Shaping a minibinder for a Streptomyces transcriptional activator domain

A leucine on a loop of the target lies against both binding helices of the starting design, an 86-residue minibinder. The target is a bacterial transcriptional activator domain-containing protein from Streptomyces sp. CA-210063.

Target sequence: MQTGIHTGAVAAAQDLTADQPLRETAWEMLIRALYLAGRPAEAIHAYERVGRLLMTELGLQPSPALRDLSLAIRRRDRPAATPHVRGVGQGLLGMCWS

Starting binder: DPEAAINQLQRLLRYIRSLLRDRRRARAAGDDDRAASIEAEIRQYLRAAREKIRRLKRLFRDGSPEVRREIEEAEDEAEELEREAQ

In silico complex, binder last:
């Protein structure tokens, strides 16, 4: 059940980035959906892809918010991230809440 | 290459104009959440455009009259978009 919810969210966000490839909010949704689906490597690749697109098309780097999201995912994906992380695991997943 | 940088700035300004159009549609539809999301992106990209304009003015302070004129025209358009975004 939960896996199906995240799979559907990824598919919806993929459609949104295809329709609006320069909208950072669409990419933020995709990156968060991939992370919540347990696909952090793909979330990082999506960040790298939008970074290239923004630079090529508009000569811009991603916003600080999107960059910080990517960094937070990289930090959690490191091998030293353990089950005893101070109960902030929901807090890290909660960077997608609101 | 001033021409490439000016072309990217012009693309950014055109994209901001399209976002203003999309915000207008969202407001007309009563979709306040979508309009607010678009507004936040408009502000972000206007700030980026101002930063690019400042950099181009610095880099091409002694550039040809044509290059300086194109940068000033882009600045005028960015100011117009900023007023429209208010």
């Amino acid at each position: 059940m939960q896996t199906g919810i995240h799979t559907g969210a990824v598919a919806a966000a993929q459609d949104l980035t295809a329709d609006q490839p320069l909208r950072e909010t669409a990419w933020e949704m995709l990156i968060r959906a991939l992370y919540l689906a347990g696909r952090p490597a793909e979330a990082i690749h999506a960040y790298e892809r939008v970074g290239r697109l923004l630079m090529t098309e508009l000569g811009l780097q991603p916003s600080p918010a999107l960059r910080d999201l990517s960094l937070a995912i990289r930090r959690r994906d490191r091998p030293a991230a353990t089950p005893h992380v101070r109960g902030v695991g929901q807090g890290l997943l909660g960077m997608c809440w609101s | 290459d001033p021409e490439a940088a000016i072309n990217q700035l012009q693309r950014l300004l055109r994209y901001i104009r399209s976002l203003l159009r999309d915000r207008r549609r969202a407001r007309a539809a009563g979709d306040d959440d979508r309009a607010a999301s678009i507004e936040a992106e408009i502000r972000q990209y206007l700030r980026a455009a101002r930063e690019k304009i400042r950099r181009l003015k610095r880099l091409f302070r002694d550039g040809s009259p044509e290059v300086r004129r194109e940068i000033e025209e882009a600045e005028d358009e960015a100011e117009e978009l900023e007023r429209e975004a208010q």

That leucine is Leu60. Nearby, the target offers Leu22, Leu58, the charged Arg23, Glu24 and Glu57, and several accessible backbone groups. All structures and outcomes here come from a predictive model, not measurement, and real binding may differ.

Each round makes one or more swaps in the binder and compares the result with the template, the best design so far. Swaps carry forward only where stated.

1. Problem: What does Gln44Glu do in the binder's second helix? Solution: The prediction is essentially unchanged. Gln44 rests against target Ser63, while glutamate finds no lasting partner, so that contact seems to contribute little.

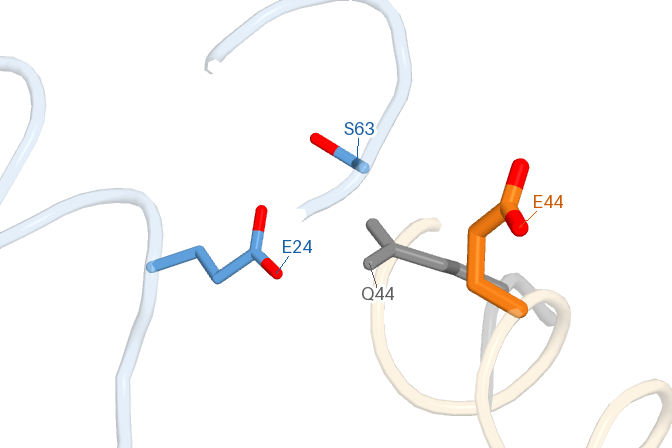
Gln44Glu near target Glu24 and Ser63, with the old side chain gray, the new one orange and target residues blue. Each close-up shows one of several predicted models, with close polar atoms joined by dashes; some don't hold up in repeat predictions, and the text doesn't count them.

2. Problem: How does Arg11Phe fare in the first helix? Solution: It comes out behind in the prediction. Arg11 hydrogen-bonds to the backbone of target Glu57, which a phenyl ring cannot do. The model no longer places the binder reliably, suggesting that this polar link helps position it.

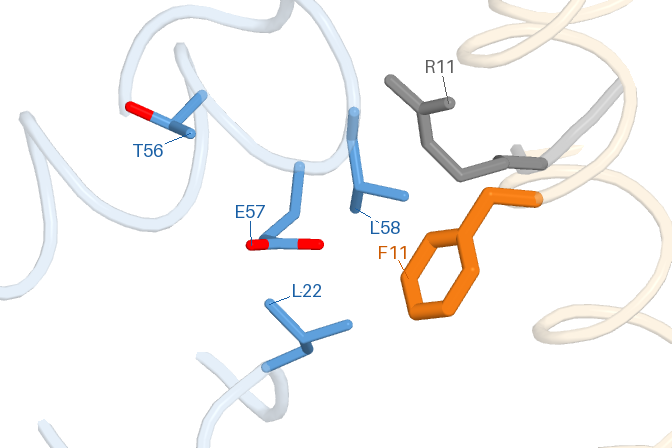
Arg11Phe with target Leu22, Thr56, Glu57 and Leu58.

3. Problem: What follows from Tyr15Trp, also in the first helix? Solution: Predicted binding stays about level. Tyrosine lies against target Leu22, and the larger indole also reaches Arg23 and Leu58. There is room for the ring, but wider contact brings no evident benefit.

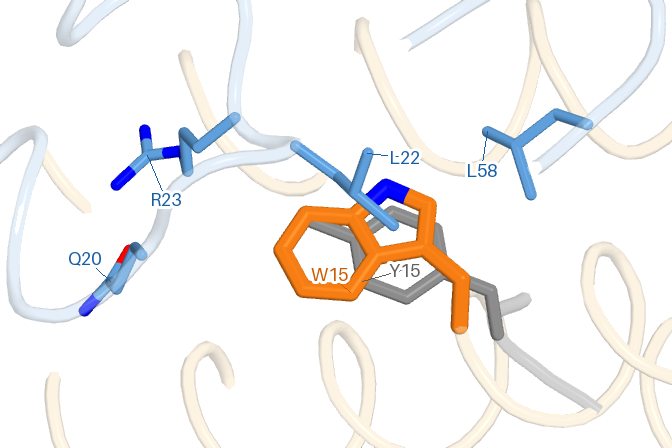
Tyr15Trp with target Gln20, Leu22, Arg23 and Leu58.

4. Problem: What is the effect of Lys52Ala in the second helix? Solution: The modelled interaction gets weaker. Lys52 hydrogen-bonds to the backbone of target Gly59 and lays its carbon chain against Leu60. Alanine has neither the amine nor the reach, which may be why the binder's placement becomes uncertain.

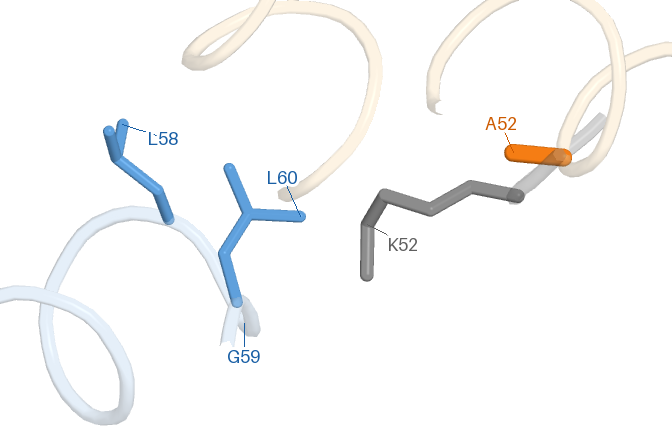
Lys52Ala with target Leu58, Gly59 and Leu60.

5. Problem: How does the design respond to Tyr45Asn in the same helix? Solution: The variant is a poorer predicted binder. The tyrosine ring covers target Leu60, and small, polar asparagine is probably ill suited to that greasy surface. No dependable docking emerges to show its contacts.

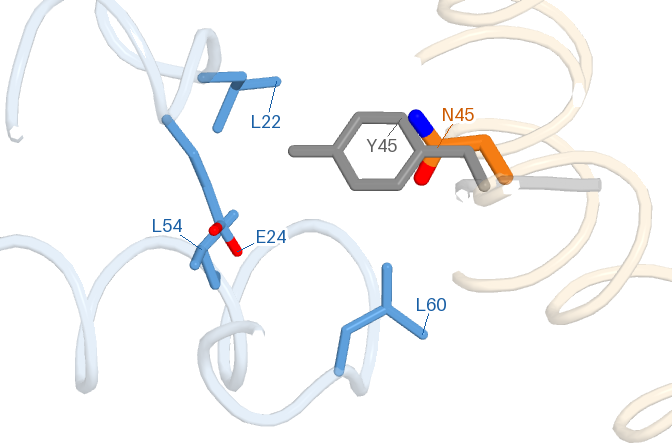
Tyr45Asn with target Leu22, Glu24, Leu54 and Leu60.

6. Problem: What happens with Arg11Leu + Glu41Gln + Lys52Met? Solution: The modelled interface deteriorates sharply, and the binder's position is left in doubt. In the template, Arg11 and Lys52 bond to the target's backbone, while Glu41 forms a salt bridge with target Arg23 and bonds to the backbone of Glu24. All three lose their charge together, so their shares of the damage are unknown.

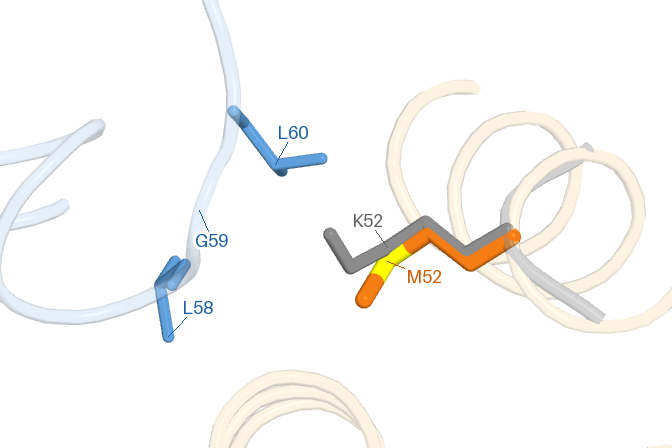
Lys52Met, overlaid on the template's pose, with target Leu58, Gly59 and Leu60.

7. Problem: What does Tyr15His do? Solution: The prediction hardly moves. Histidine keeps the contact with target Leu22, adds a hydrogen bond to its backbone and touches Arg23 and Leu58. In this template, the ring types appear interchangeable.

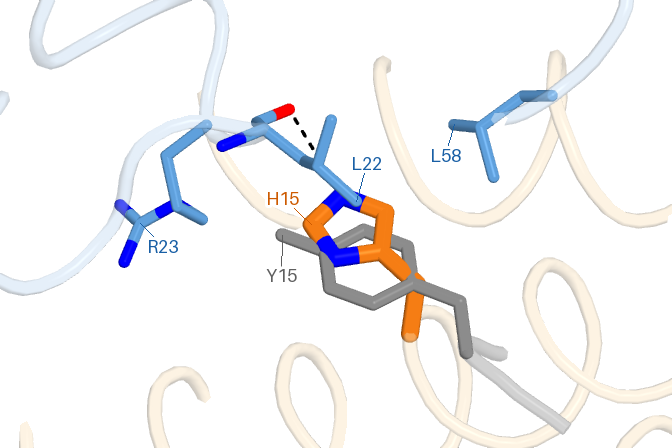
Tyr15His with target Leu22, Arg23 and Leu58.

8. Problem: How does Gln44Arg fare? Solution: It is expected to enhance affinity. Arginine retains the contact with target Ser63 and adds a salt bridge to Glu24. That pairing, unavailable to glutamine or glutamate, is the likely source of the gain. Gln44Arg enters the template.

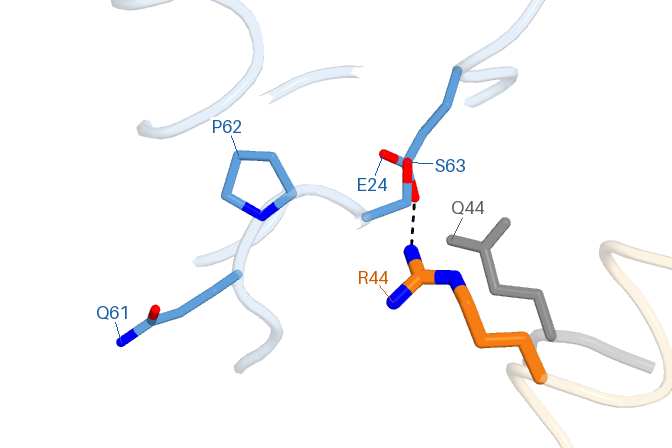
Gln44Arg with target Glu24, Gln61, Pro62 and Ser63.

9. Problem: What comes of Leu19Trp in the first helix? Solution: This swap is expected to reduce affinity. Leucine only grazes target Arg23, whereas tryptophan presses against it. Binder Arg44 gains a bond to the backbone of target Gln61, but binder Arg11 and Glu41 lose theirs to target Thr56 and Glu24, respectively. The bulky ring may nudge the binder out of alignment.

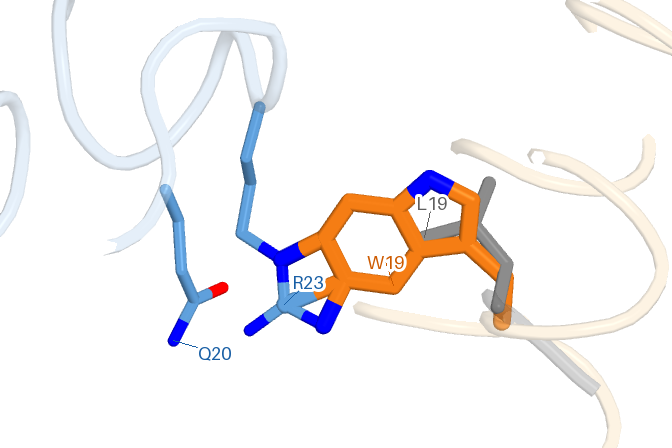
Leu19Trp with target Gln20 and Arg23.

10. Problem: What is the effect of Arg44Phe? Solution: The modelled interaction weakens. Phenylalanine lies against target Ser63 and Pro64, and binder Ala48 gains contact with target Leu60. However, the salt bridge to target Glu24 disappears, as does the bond from binder Arg11 to target Thr56. Nonpolar contact seems a poor substitute for the charge pair.

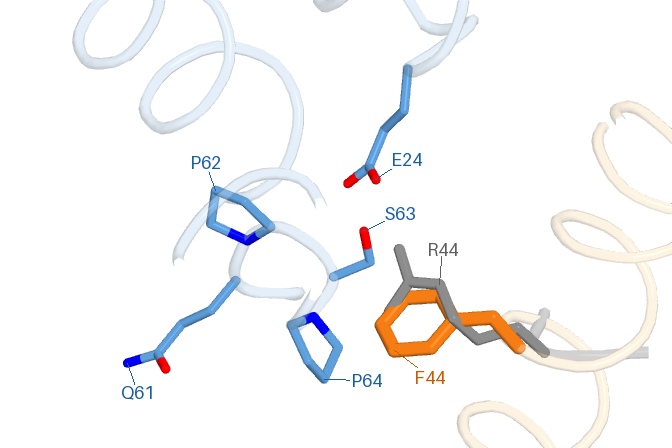
Arg44Phe with target Glu24, Ser63 and Pro64.

11. Problem: How does Leu12Met play out in the first helix? Solution: It falls behind in the prediction. Both side chains touch target Leu58 and Leu60, but with methionine, binder Lys52 loses its bonds to the backbone of target Leu58 and Gly59. New contacts from binder Gln8 to target Glu57 and binder Arg44 to target Gln61 apparently do not compensate. Leucine's branched shape may seat the neighboring residues better.

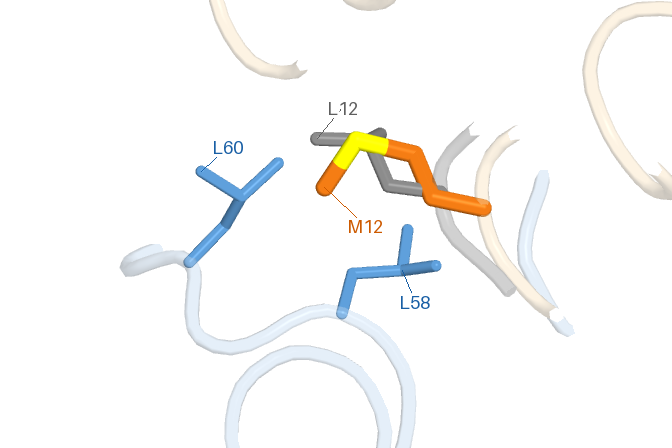
Leu12Met with target Leu58 and Leu60.

12. Problem: What follows from Arg11Glu + Leu19Gln + Arg34Met? Solution: The result is a poorer predicted binder. In this template, Arg11 bonds to the backbone of target Thr56 and Glu57 and pairs with the latter's charge, while glutamate scarcely reaches Glu57 and Leu58. Binder Gln19, like leucine, only brushes target Arg23, and Met34 removes a positive charge near that arginine. The charge reversal at position 11 is a plausible cause, though it is not isolated.

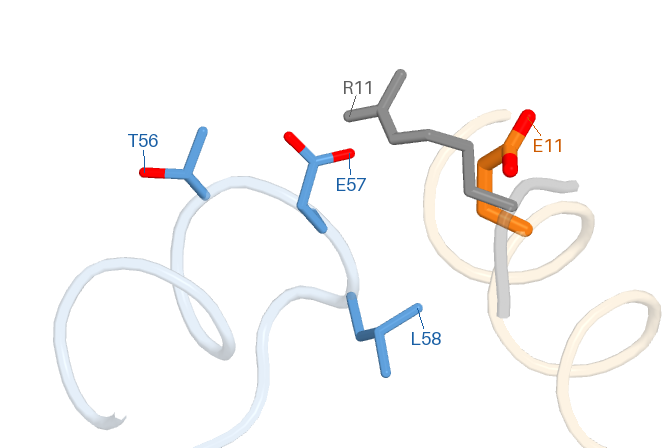
Arg11Glu with target Thr56, Glu57 and Leu58.

13. Problem: What does Tyr15His do now that the binder carries Arg44? Solution: The modelled interface improves. Tyrosine here touches target Leu22 and Arg23 and bonds to the backbone of both. Histidine keeps the Leu22 interactions and trades Arg23 for contact with Leu58. Binder Arg11 loses its bond to target Thr56, and binder Lys52 its packing against target Gly59. These contacts do not explain the gain, but the contrast with round 7 suggests that a swap's value depends on its background. Tyr15His is carried forward.

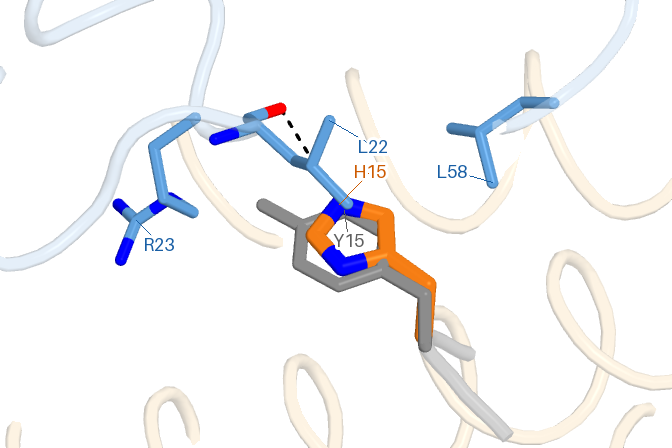
Tyr15His with target Leu22, Arg23 and Leu58.

14. Problem: How does Ala4Arg + Gln8His + Asp33Glu fare? Solution: The modelled interaction gets stronger. In the first helix, Gln8 bonds to the backbone of target Met55. His8 bonds to that of Thr56 instead and extends the packing on Leu58 and Gly59 to Glu57. Binder Leu12 also regains contact with target Leu60. Positions 4 and 33 have no lasting target contact before or after, which points toward His8 without proving it responsible. All three swaps join the template.

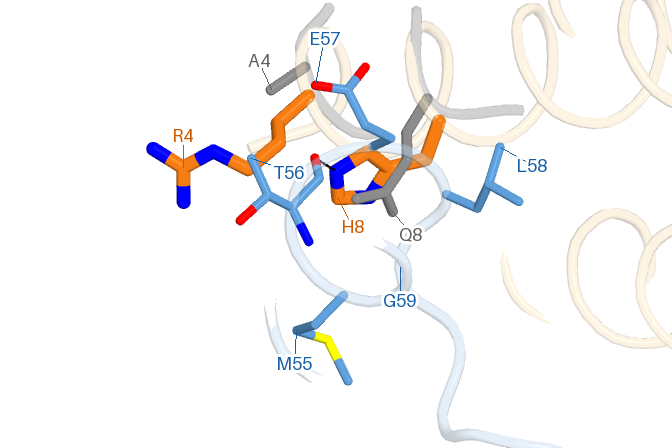
Gln8His and Ala4Arg with target Met55, Thr56, Glu57, Leu58 and Gly59.

15. Problem: What happens with Asp22Ser + Tyr45Leu + Val67Ile? Solution: Predicted affinity drops. Binder Asp22 forms a salt bridge with target Arg23, whereas serine merely skims Gln20. Binder Tyr45 now bonds to target Glu24 as well as covering Leu60, while leucine lacks the hydroxyl and hardly meets Leu60. Position 67, in the third helix, makes no lasting target contact. Either interface loss, or both, could account for the drop.

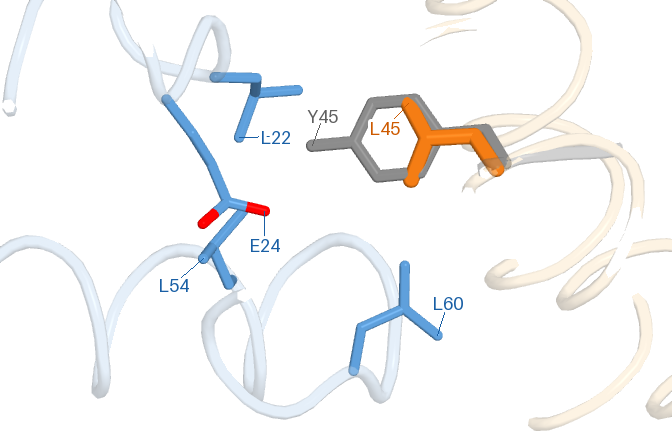
Tyr45Leu with target Leu22, Glu24, Leu54 and Leu60.

16. Problem: What is the effect of Ser18Thr in the first helix? Solution: The prediction holds steady. Neither side chain engages the target consistently, so the added methyl group seems to have little to act on.

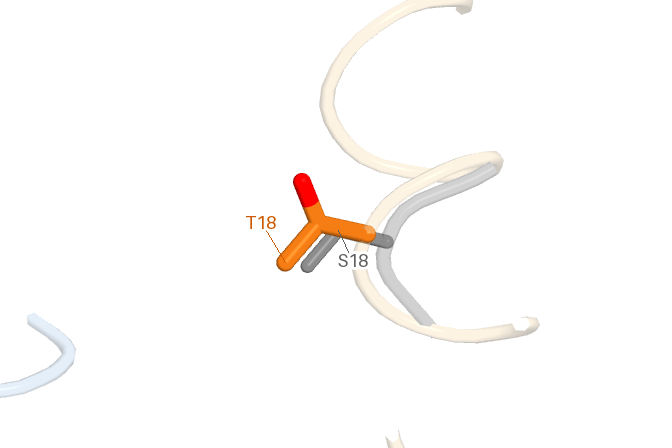
Ser18Thr, with no target residue close enough to be drawn.

17. Problem: What comes of Asp22Ser + Arg34Asp + Ile38Leu? Solution: The variant roughly ties with the template. Binder position 22 again gives up its salt bridge to target Arg23, but Asp34 forms one where arginine had placed a like charge. Binder Leu38 also packs against target Arg23, which isoleucine only grazes. The gains may offset the loss.

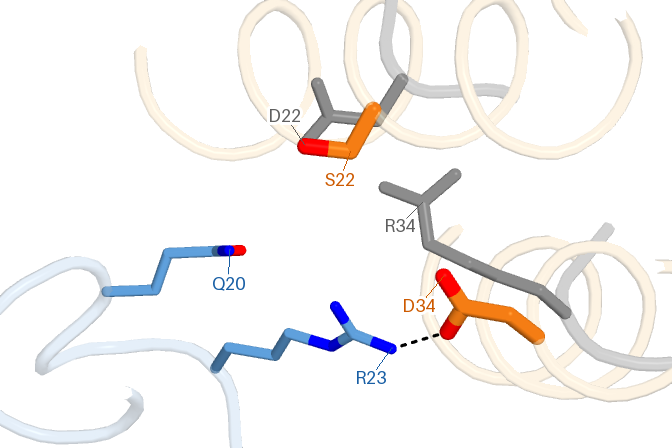
Asp22Ser and Arg34Asp with target Gln20 and Arg23.

18. Problem: How does Ile38Leu + Tyr45Leu + Ala78Leu play out? Solution: Predicted binding is much the same. Binder Leu45 again forfeits the bond to target Glu24 and most contact with Leu60, while binder Leu38 fits more closely against target Arg23. Position 78, in the third helix, has no lasting target contact. Leu38 may compensate, or leucine may be a tolerable nonpolar stand-in at 45.

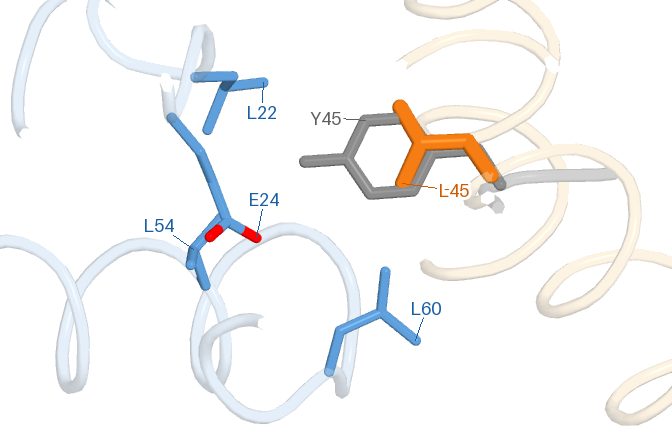
Tyr45Leu with target Leu22, Glu24, Leu54 and Leu60.

The best design overall is the template from round 14, carrying Ala4Arg + Gln8His + Tyr15His + Asp33Glu + Gln44Arg. It comes out far ahead of the start in the prediction, with a confidently modelled interface.

Final binder: DPERAINHLQRLLRHIRSLLRDRRRARAAGDDERAASIEAEIRRYLRAAREKIRRLKRLFRDGSPEVRREIEEAEDEAEELEREAQ

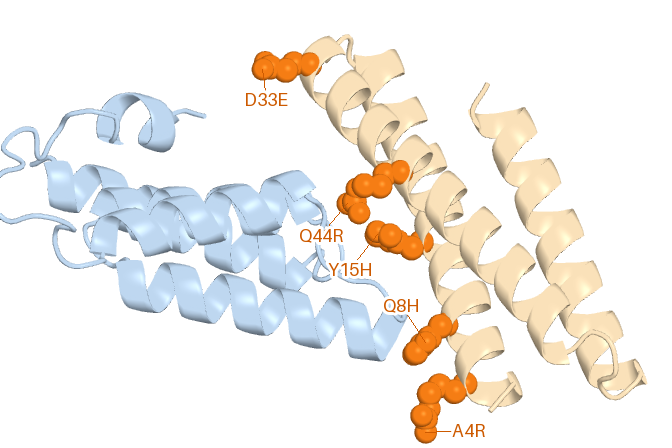
The final complex, with the target pale blue, the binder pale orange and side chains that differ from the start as orange spheres.

The predictions favor a binder that covers the target's leucines and surrounds them with well-placed polar contacts. Binder Leu12, Tyr45 and Ala48 supply nonpolar surface for target Leu60, with Leu12 also meeting Leu58. Long, positive side chains suit binder positions 11, 44 and 52: arginine for target Glu57, arginine for Glu24, and lysine for the backbone of Leu58 and Gly59.

Histidines at binder positions 8 and 15 combine packing with bonds to the backbone of target Thr56 and Leu22, although His8 is tested only in combination and His15 helps only alongside Arg44. Binder Glu41 bonds to the backbone of target Glu24. Target Arg23 appears to welcome an acidic partner, from binder position 22 or perhaps 34.

The predictions argue against removing the positive charge at binder positions 11, 44 or 52, and against asparagine at 45, methionine at 12 or a bulky tryptophan at 19.